The target is a translation initiation factor from Saprospiraceae.

Target sequence: MAKKLNNLSDLSMAYSTHSHEPEVQDMMKNSNYSNQVVRVQLDSKLRGGKAVTKVLGLNLMEKELESLAKEFKQKCGVGGSSKEGIIIIQGDHVEKIIALLIAKGFKNTKRTGG

Starting antibody Fv, numbered sequentially along each chain: VH: QVQLQESGPGLVKPSETLSLTCTVSGFSVSSYDSHWVRQAPGKGLEWLGVITKFGRINYNTPFTSRLTISVDTSKNQFSLKLSSVTAADTAVYYCARSTSDAFDHWGQGTLVTVSS VL: EIVLTQSPDFQSVTPKEKVTITCRASQSVYKSLHWYQQKPDQSPKLLIKHADTLESGIPSRFSGSGSGTDFTLTINSLEAEDAATYYCQQGFAYPLTFGQGTKLEIK

This is the structural model for those sequences.
């Protein structure tokens, strides 16, 4: 049950304080994300010679996958798509996407492929 | 014509493994996501986990160390094993299917009691 | 994990009146919010999927609305057979979660 913060000391937060956003985000990045084996690779052999960045191995509900892909498109400033645990982003954004995934709690994220 | 039916022992001793099978008919288990949900007596619904039509598995956080969900496509069945049970695992267990994210068909449920 | 909070927990209702039940999600689930009816000793039955789409075979007195975090199930002329417990469920993110339930009884 996600409660509005426990009544322990932190409910007087309106008085002092510090952001709970990082703590909430950290709790949401728990074992479900960190257990996923995520691979990010550049695929440069698509037709037209345009490279894409592929994200593989996501174990997410389809709507959450779409939401994540939208964020990647926005932050990379490019087009892309998602389907069935795969996100494709136009261009070479491998390092940026790895950083975004790790920040979101996908701790087992690695570059693969060539 | 779409049917799901739970089967397995209704009484399990503490520390042992709860084992249930869902037999489906009217559809192929490989074409839908297969879920387990339970309900303790007088309580609400608790999602346990899924094996998707693509073979991916996700378990609810409290169960990740004790729960195994598997599918047998040749028998059109999927199964639940929950190890190291206690009285807190006493519940009606439901199998259910989903096409995307809603449970459109459910089994009738089977009560499993954990008691000495 | 996404927490769903239903309101009220319990409601005693006169037949033919309008009933509303709310479900609030701890973060946006967009329209991935579904409603179920469970009568005593029965399995849950899907009523509304994706916030507002009536499942085949469900009477038109049931309707759903909302998106994001705030959702409503409406019964627009309560029948005696509608006495049951109602649950919302989000399908946006693992783990899938249910609300705590709303029990409706007939006066």

All structures and binding outcomes here were computed, and none was measured experimentally.

## Light-chain Y94W

Light-chain Tyr94, in CDR-L3, lay against the target's Asn59, Leu60 and Met61, and the first mutation replaced it with tryptophan. Predicted binding was far weaker than for the starting design, which remained the incumbent. The mutant could not be placed reliably on the target, perhaps because the larger indole did not fit against this loop.

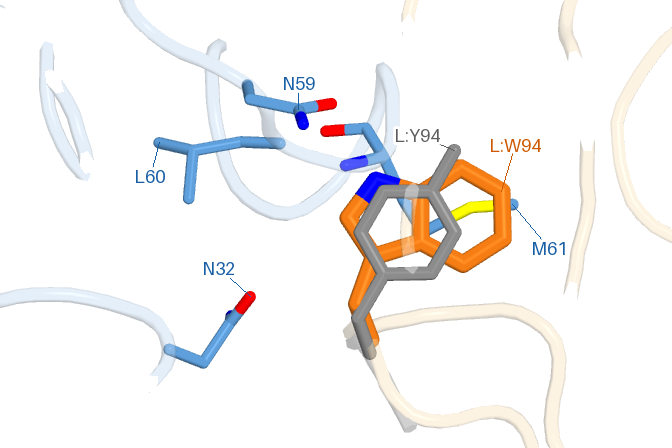
Light-chain Y94W laid onto the earlier pose, with the old side chain gray, the new one orange and target Asn32, Asn59, Leu60 and Met61 blue. Here and below, any dashes link polar atoms that lie close in one sampled model; the text goes by what most predictions agree on, which may be fewer bonds.

## Light-chain L96V

L96V shortened light-chain Leu96, a CDR-L3 residue resting on target Met61. The mutant was predicted to bind better and became the incumbent. Valine kept the Met61 contact, so it may have offered a similar hydrophobic surface while leaving the methionine more room.

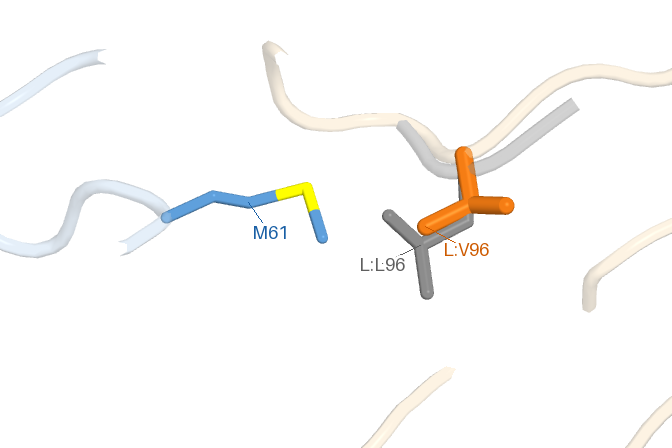
Light-chain L96V beside target Met61.

## Light-chain G91N

In the same loop, light-chain Gly91 only grazed target Met61, and G91N gave it an amide side chain. This was predicted to impair binding severely. Asn91 pressed against Met61 and the antibody shifted, which suggests that the added contact came at the cost of the overall fit.

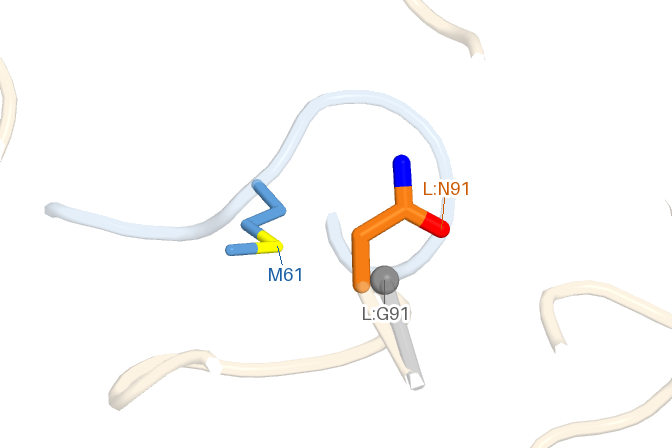
Light-chain G91N near target Met61, with the old binder laid onto the new pose.

## Heavy-chain S100Y

Heavy-chain Ser100, in CDR-H3, made marginal contact with target Met61 and Glu62. With tyrosine in its place, predicted binding was much weaker than the incumbent's. No dependable pose emerged, though a ring may simply have been too bulky where a small hydroxyl had sat.

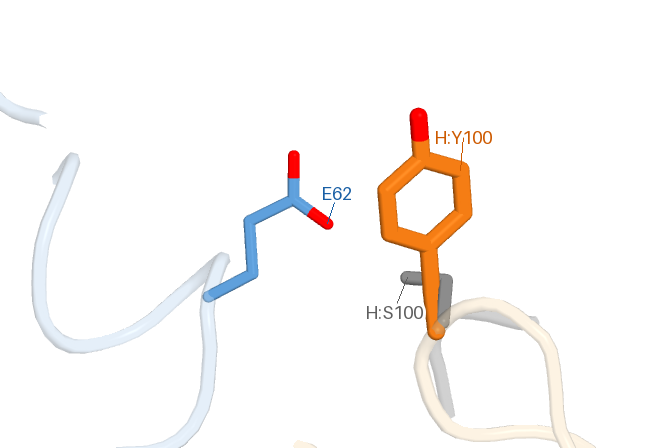
Heavy-chain S100Y superimposed on the earlier pose, beside target Glu62.

## Heavy-chain D101G

D101G removed the side chain of the neighbouring heavy-chain Asp101, which brushed target Met61 and Lys63. Predicted binding was stronger, and the mutation was carried forward with light-chain L96V. Gly101 retained only a faint contact with Met61, and the pose moved. Removing a carboxylate that is costly to shield from water, or freeing the backbone, may have let CDR-H3 settle more comfortably.

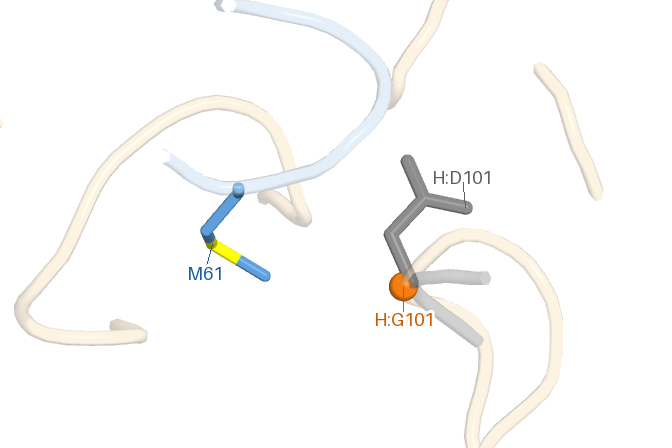
Heavy-chain D101G near target Met61, with the old binder laid onto the new pose.

## Light-chain Y94L

In the new incumbent, light-chain Tyr94 rested on target Leu60 and Met61. Y94L exchanged its ring for a branched aliphatic group, and the mutant was predicted to bind far worse. Its placement was uncertain. Taken with the tryptophan result, this suggested that hydrophobicity alone was insufficient and that tyrosine's shape or hydroxyl mattered.

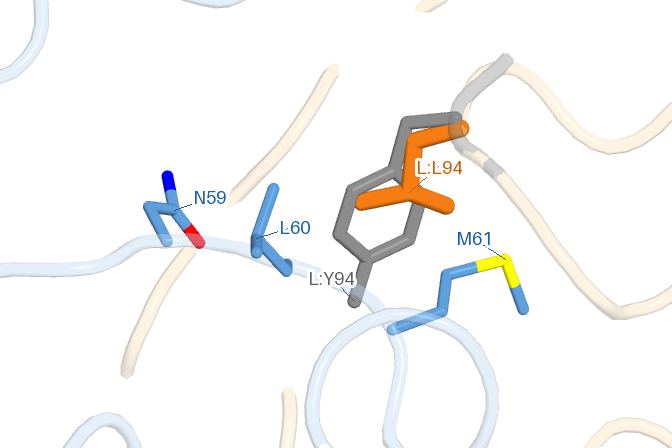
Light-chain Y94L superimposed on the earlier pose, with target Asn59, Leu60 and Met61.

## Heavy-chain I57T

Heavy-chain Ile57, in CDR-H2, had made a backbone hydrogen bond to target Asn59 in the starting design, but now scarcely reached it. Substituting threonine was predicted to improve binding, so I57T joined the two mutations already kept. The pose adjusted and the backbone hydrogen bond returned. Threonine is β-branched like isoleucine but smaller and more polar, and it probably helped indirectly, by letting the loop approach Asn59.

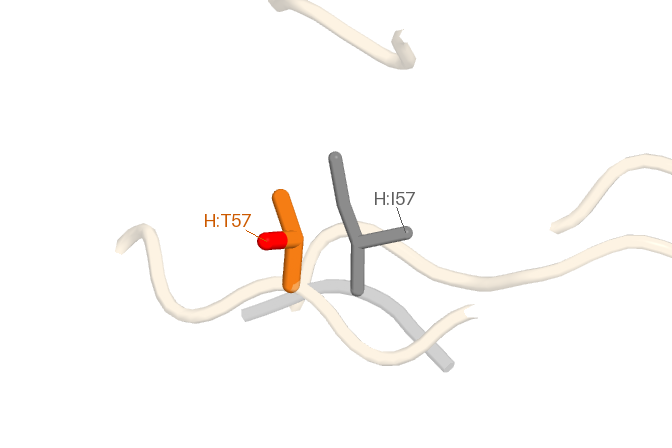
Heavy-chain I57T, with no target residue close enough to be drawn.

## Heavy-chain R56S

The adjacent heavy-chain Arg56 touched target Asn59 only lightly in the incumbent. R56S cut it back to serine, and predicted binding became far weaker. The complex had no trustworthy pose. So slight a contact does not explain the loss, although the positive charge might have mattered at longer range.

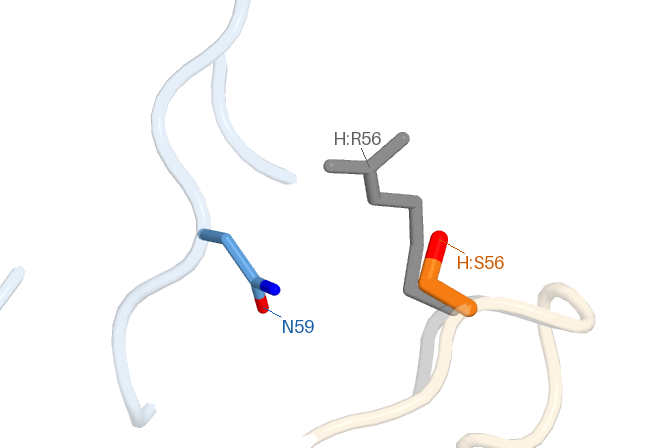
Heavy-chain R56S superimposed on the earlier pose, beside target Asn59.

## Heavy-chain R56H

R56H replaced the same heavy-chain arginine, at the edge of target Asn59, with histidine. This mutant was also predicted to bind much worse. In a shifted pose, His56 skimmed target Leu58 and Asn59. Both histidine and serine lack arginine's reach and dependable charge, so either property could have been important.

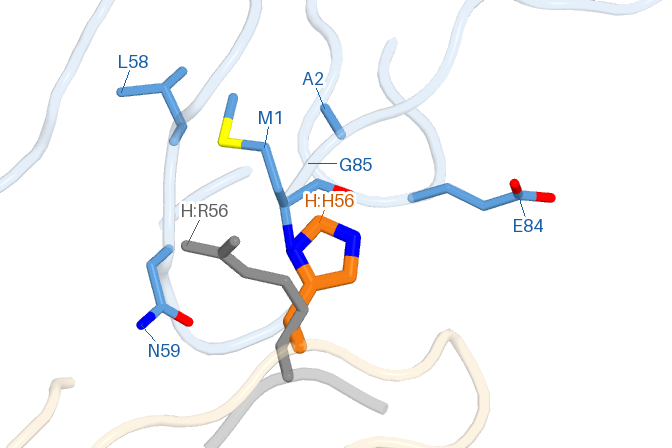
Heavy-chain R56H among target residues including Leu58, Asn59 and Glu84.

## Light-chain Y94I

Light-chain Tyr94, again lying across target Asn59, Leu60 and Met61, was changed to isoleucine. The mutation was predicted to impair binding greatly. As the antibody shifted, Ile94 packed against target Asn32 and Met61 and formed a backbone hydrogen bond to Asn32, while heavy-chain Asn58 gained a hydrogen bond to target Asn59. These additions apparently could not replace the fit of tyrosine along the target loop.

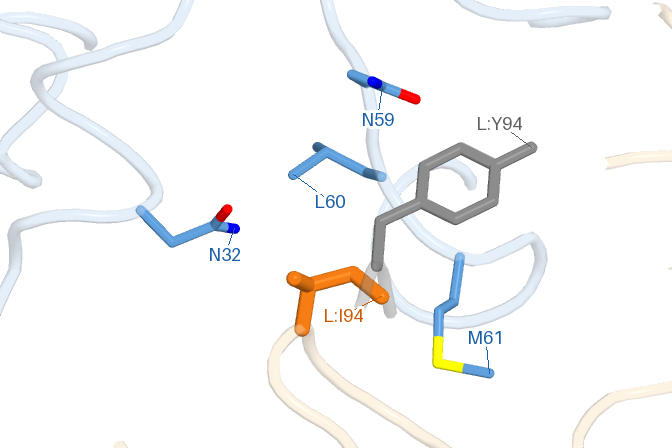
Light-chain Y94I with target Asn32, Asn59, Leu60 and Met61.

## Heavy-chain G101N

G101N restored a side chain at heavy-chain Gly101, which had only a glancing contact with target Met61. Predicted binding was far weaker, and no reliable pose was found. Asparagine is neutral and about the size of aspartate, so glycine's advantage over both more likely came from its small size or flexibility than from the loss of charge alone.

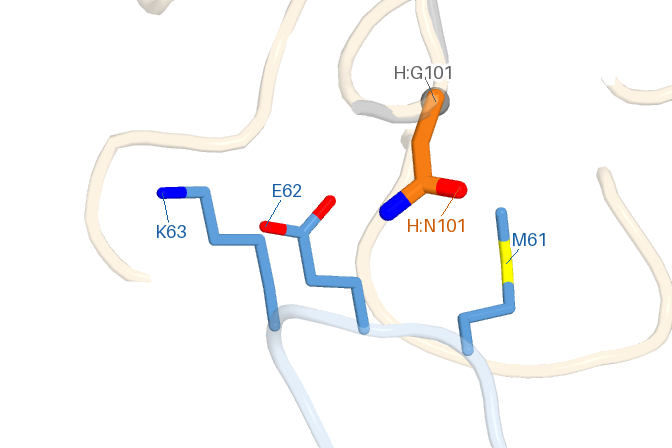
Heavy-chain G101N superimposed on the earlier pose, with target Met61, Glu62 and Lys63.

## Light-chain A93M

Light-chain Ala93, in CDR-L3, sat just within reach of target Met61 and Glu64. Lengthening it to methionine gave a mutant predicted to bind far worse than the incumbent. Met93 lay against target Tyr33 and Leu60 in a different binding pose, possibly because the original arrangement had no room for it.

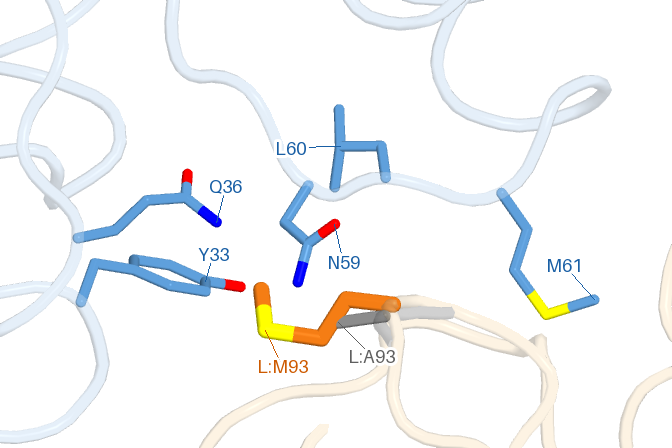
Light-chain A93M near target Tyr33, Leu60 and Met61, with the old binder laid onto the new pose.

## Light-chain Y30R

In CDR-L1, light-chain Tyr30 grazed target Ser67, and Y30R traded its ring for a flexible, positively charged side chain. Predicted binding was much weaker. The mutant could not be positioned with confidence, and the contacts leave the cause open. Repulsion from the target's nearby Lys70 is one possibility.

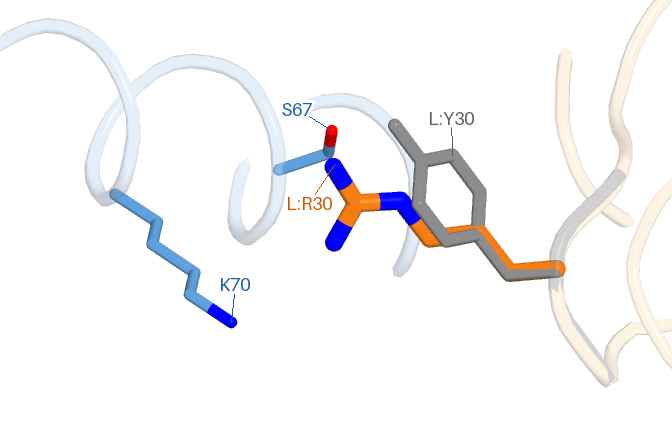
Light-chain Y30R superimposed on the earlier pose, with target Ser67 and Lys70.

## Light-chain G91I

G91I put a hydrophobic side chain on light-chain Gly91, then in slight contact with target Met61 and Lys63. It was predicted to impair binding sharply. Ile91 packed against Met61, but the pose shifted and the incumbent's hydrogen bond between heavy-chain Ser100 and target Glu62 was lost. Since polar asparagine and nonpolar isoleucine fared alike, bulk was the likely problem.

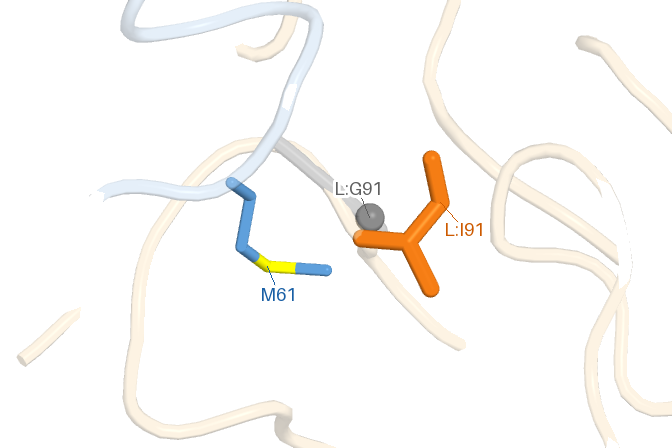
Light-chain G91I beside target Met61.

## Light-chain S32N

Light-chain Ser32, a CDR-L1 residue that just reached target Lys63, was enlarged to asparagine. The mutant was predicted to bind far worse. The new side chain lay against Lys63, but the antibody adopted a different pose, suggesting that even modest growth here disturbed the fit against the target helix.

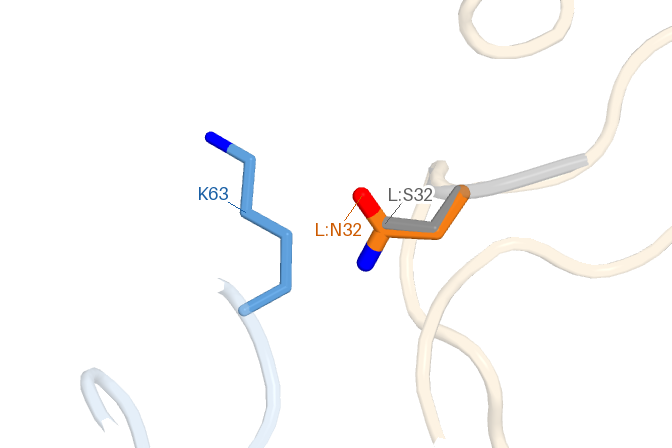
Light-chain S32N near target Lys63, with the old binder laid onto the new pose.

## Heavy-chain S100Y in a new background

S100Y was tried again, now in an incumbent whose heavy-chain Ser100 was hydrogen-bonded to target Glu62. Predicted binding was weaker, though the setback was smaller than before. Tyr100 leaned on Glu62 in a shifted pose, without the hydrogen bond. That loss may have contributed, but serine was also preferred before the bond appeared, so size probably mattered in both backgrounds.

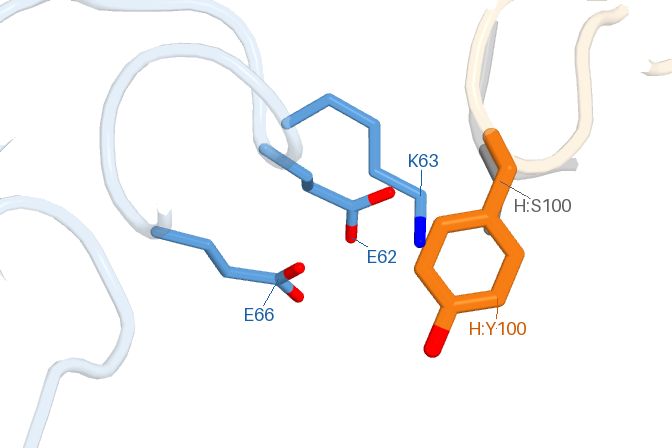
Heavy-chain S100Y with target Glu62, Lys63 and Glu66.

## The best design and what the target favors

The best design combined light-chain L96V with heavy-chain D101G and I57T. It was predicted to bind far better than the starting antibody, and its interface was modelled with confidence.

Final sequence: VH: QVQLQESGPGLVKPSETLSLTCTVSGFSVSSYDSHWVRQAPGKGLEWLGVITKFGRTNYNTPFTSRLTISVDTSKNQFSLKLSSVTAADTAVYYCARSTSGAFDHWGQGTLVTVSS VL: EIVLTQSPDFQSVTPKEKVTITCRASQSVYKSLHWYQQKPDQSPKLLIKHADTLESGIPSRFSGSGSGTDFTLTINSLEAEDAATYYCQQGFAYPVTFGQGTKLEIK

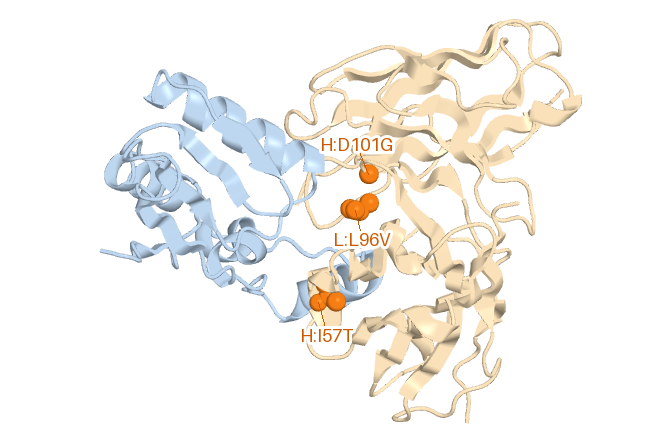
The whole final complex, with the target pale blue, the binder pale orange and the side chains that differ from the start as orange spheres.

The predictions favored a binder whose CDR-L3 covered the target loop around Met61 and the adjoining helix. Light-chain Tyr94 spanned target Asn59, Leu60 and Met61 and was preferred to tryptophan, leucine and isoleucine. Light-chain Val96 supplied a compact hydrophobic partner for Met61, while light-chain Phe92 lay on target Lys63, Glu64 and Ser67.

The heavy chain provided the hydrogen bonds: the small, polar Thr57 to target Asn59 through the backbone, Asn58 to target Asn32, and Ser100 to target Glu62. Heavy-chain Phe54 added aromatic packing against target Glu84. Neither phenylalanine was varied, nor was heavy-chain Asn58, so their best side chains remain unknown.

Around these contacts, the predictions favored keeping heavy-chain Arg56 and light-chain Tyr30, with glycine at light-chain 91 and heavy-chain 101 and small residues at light-chain 32 and 93 and heavy-chain 100. Added bulk at those small positions was the main thing to avoid: even when it made new contacts, it displaced the antibody and predicted binding was weaker.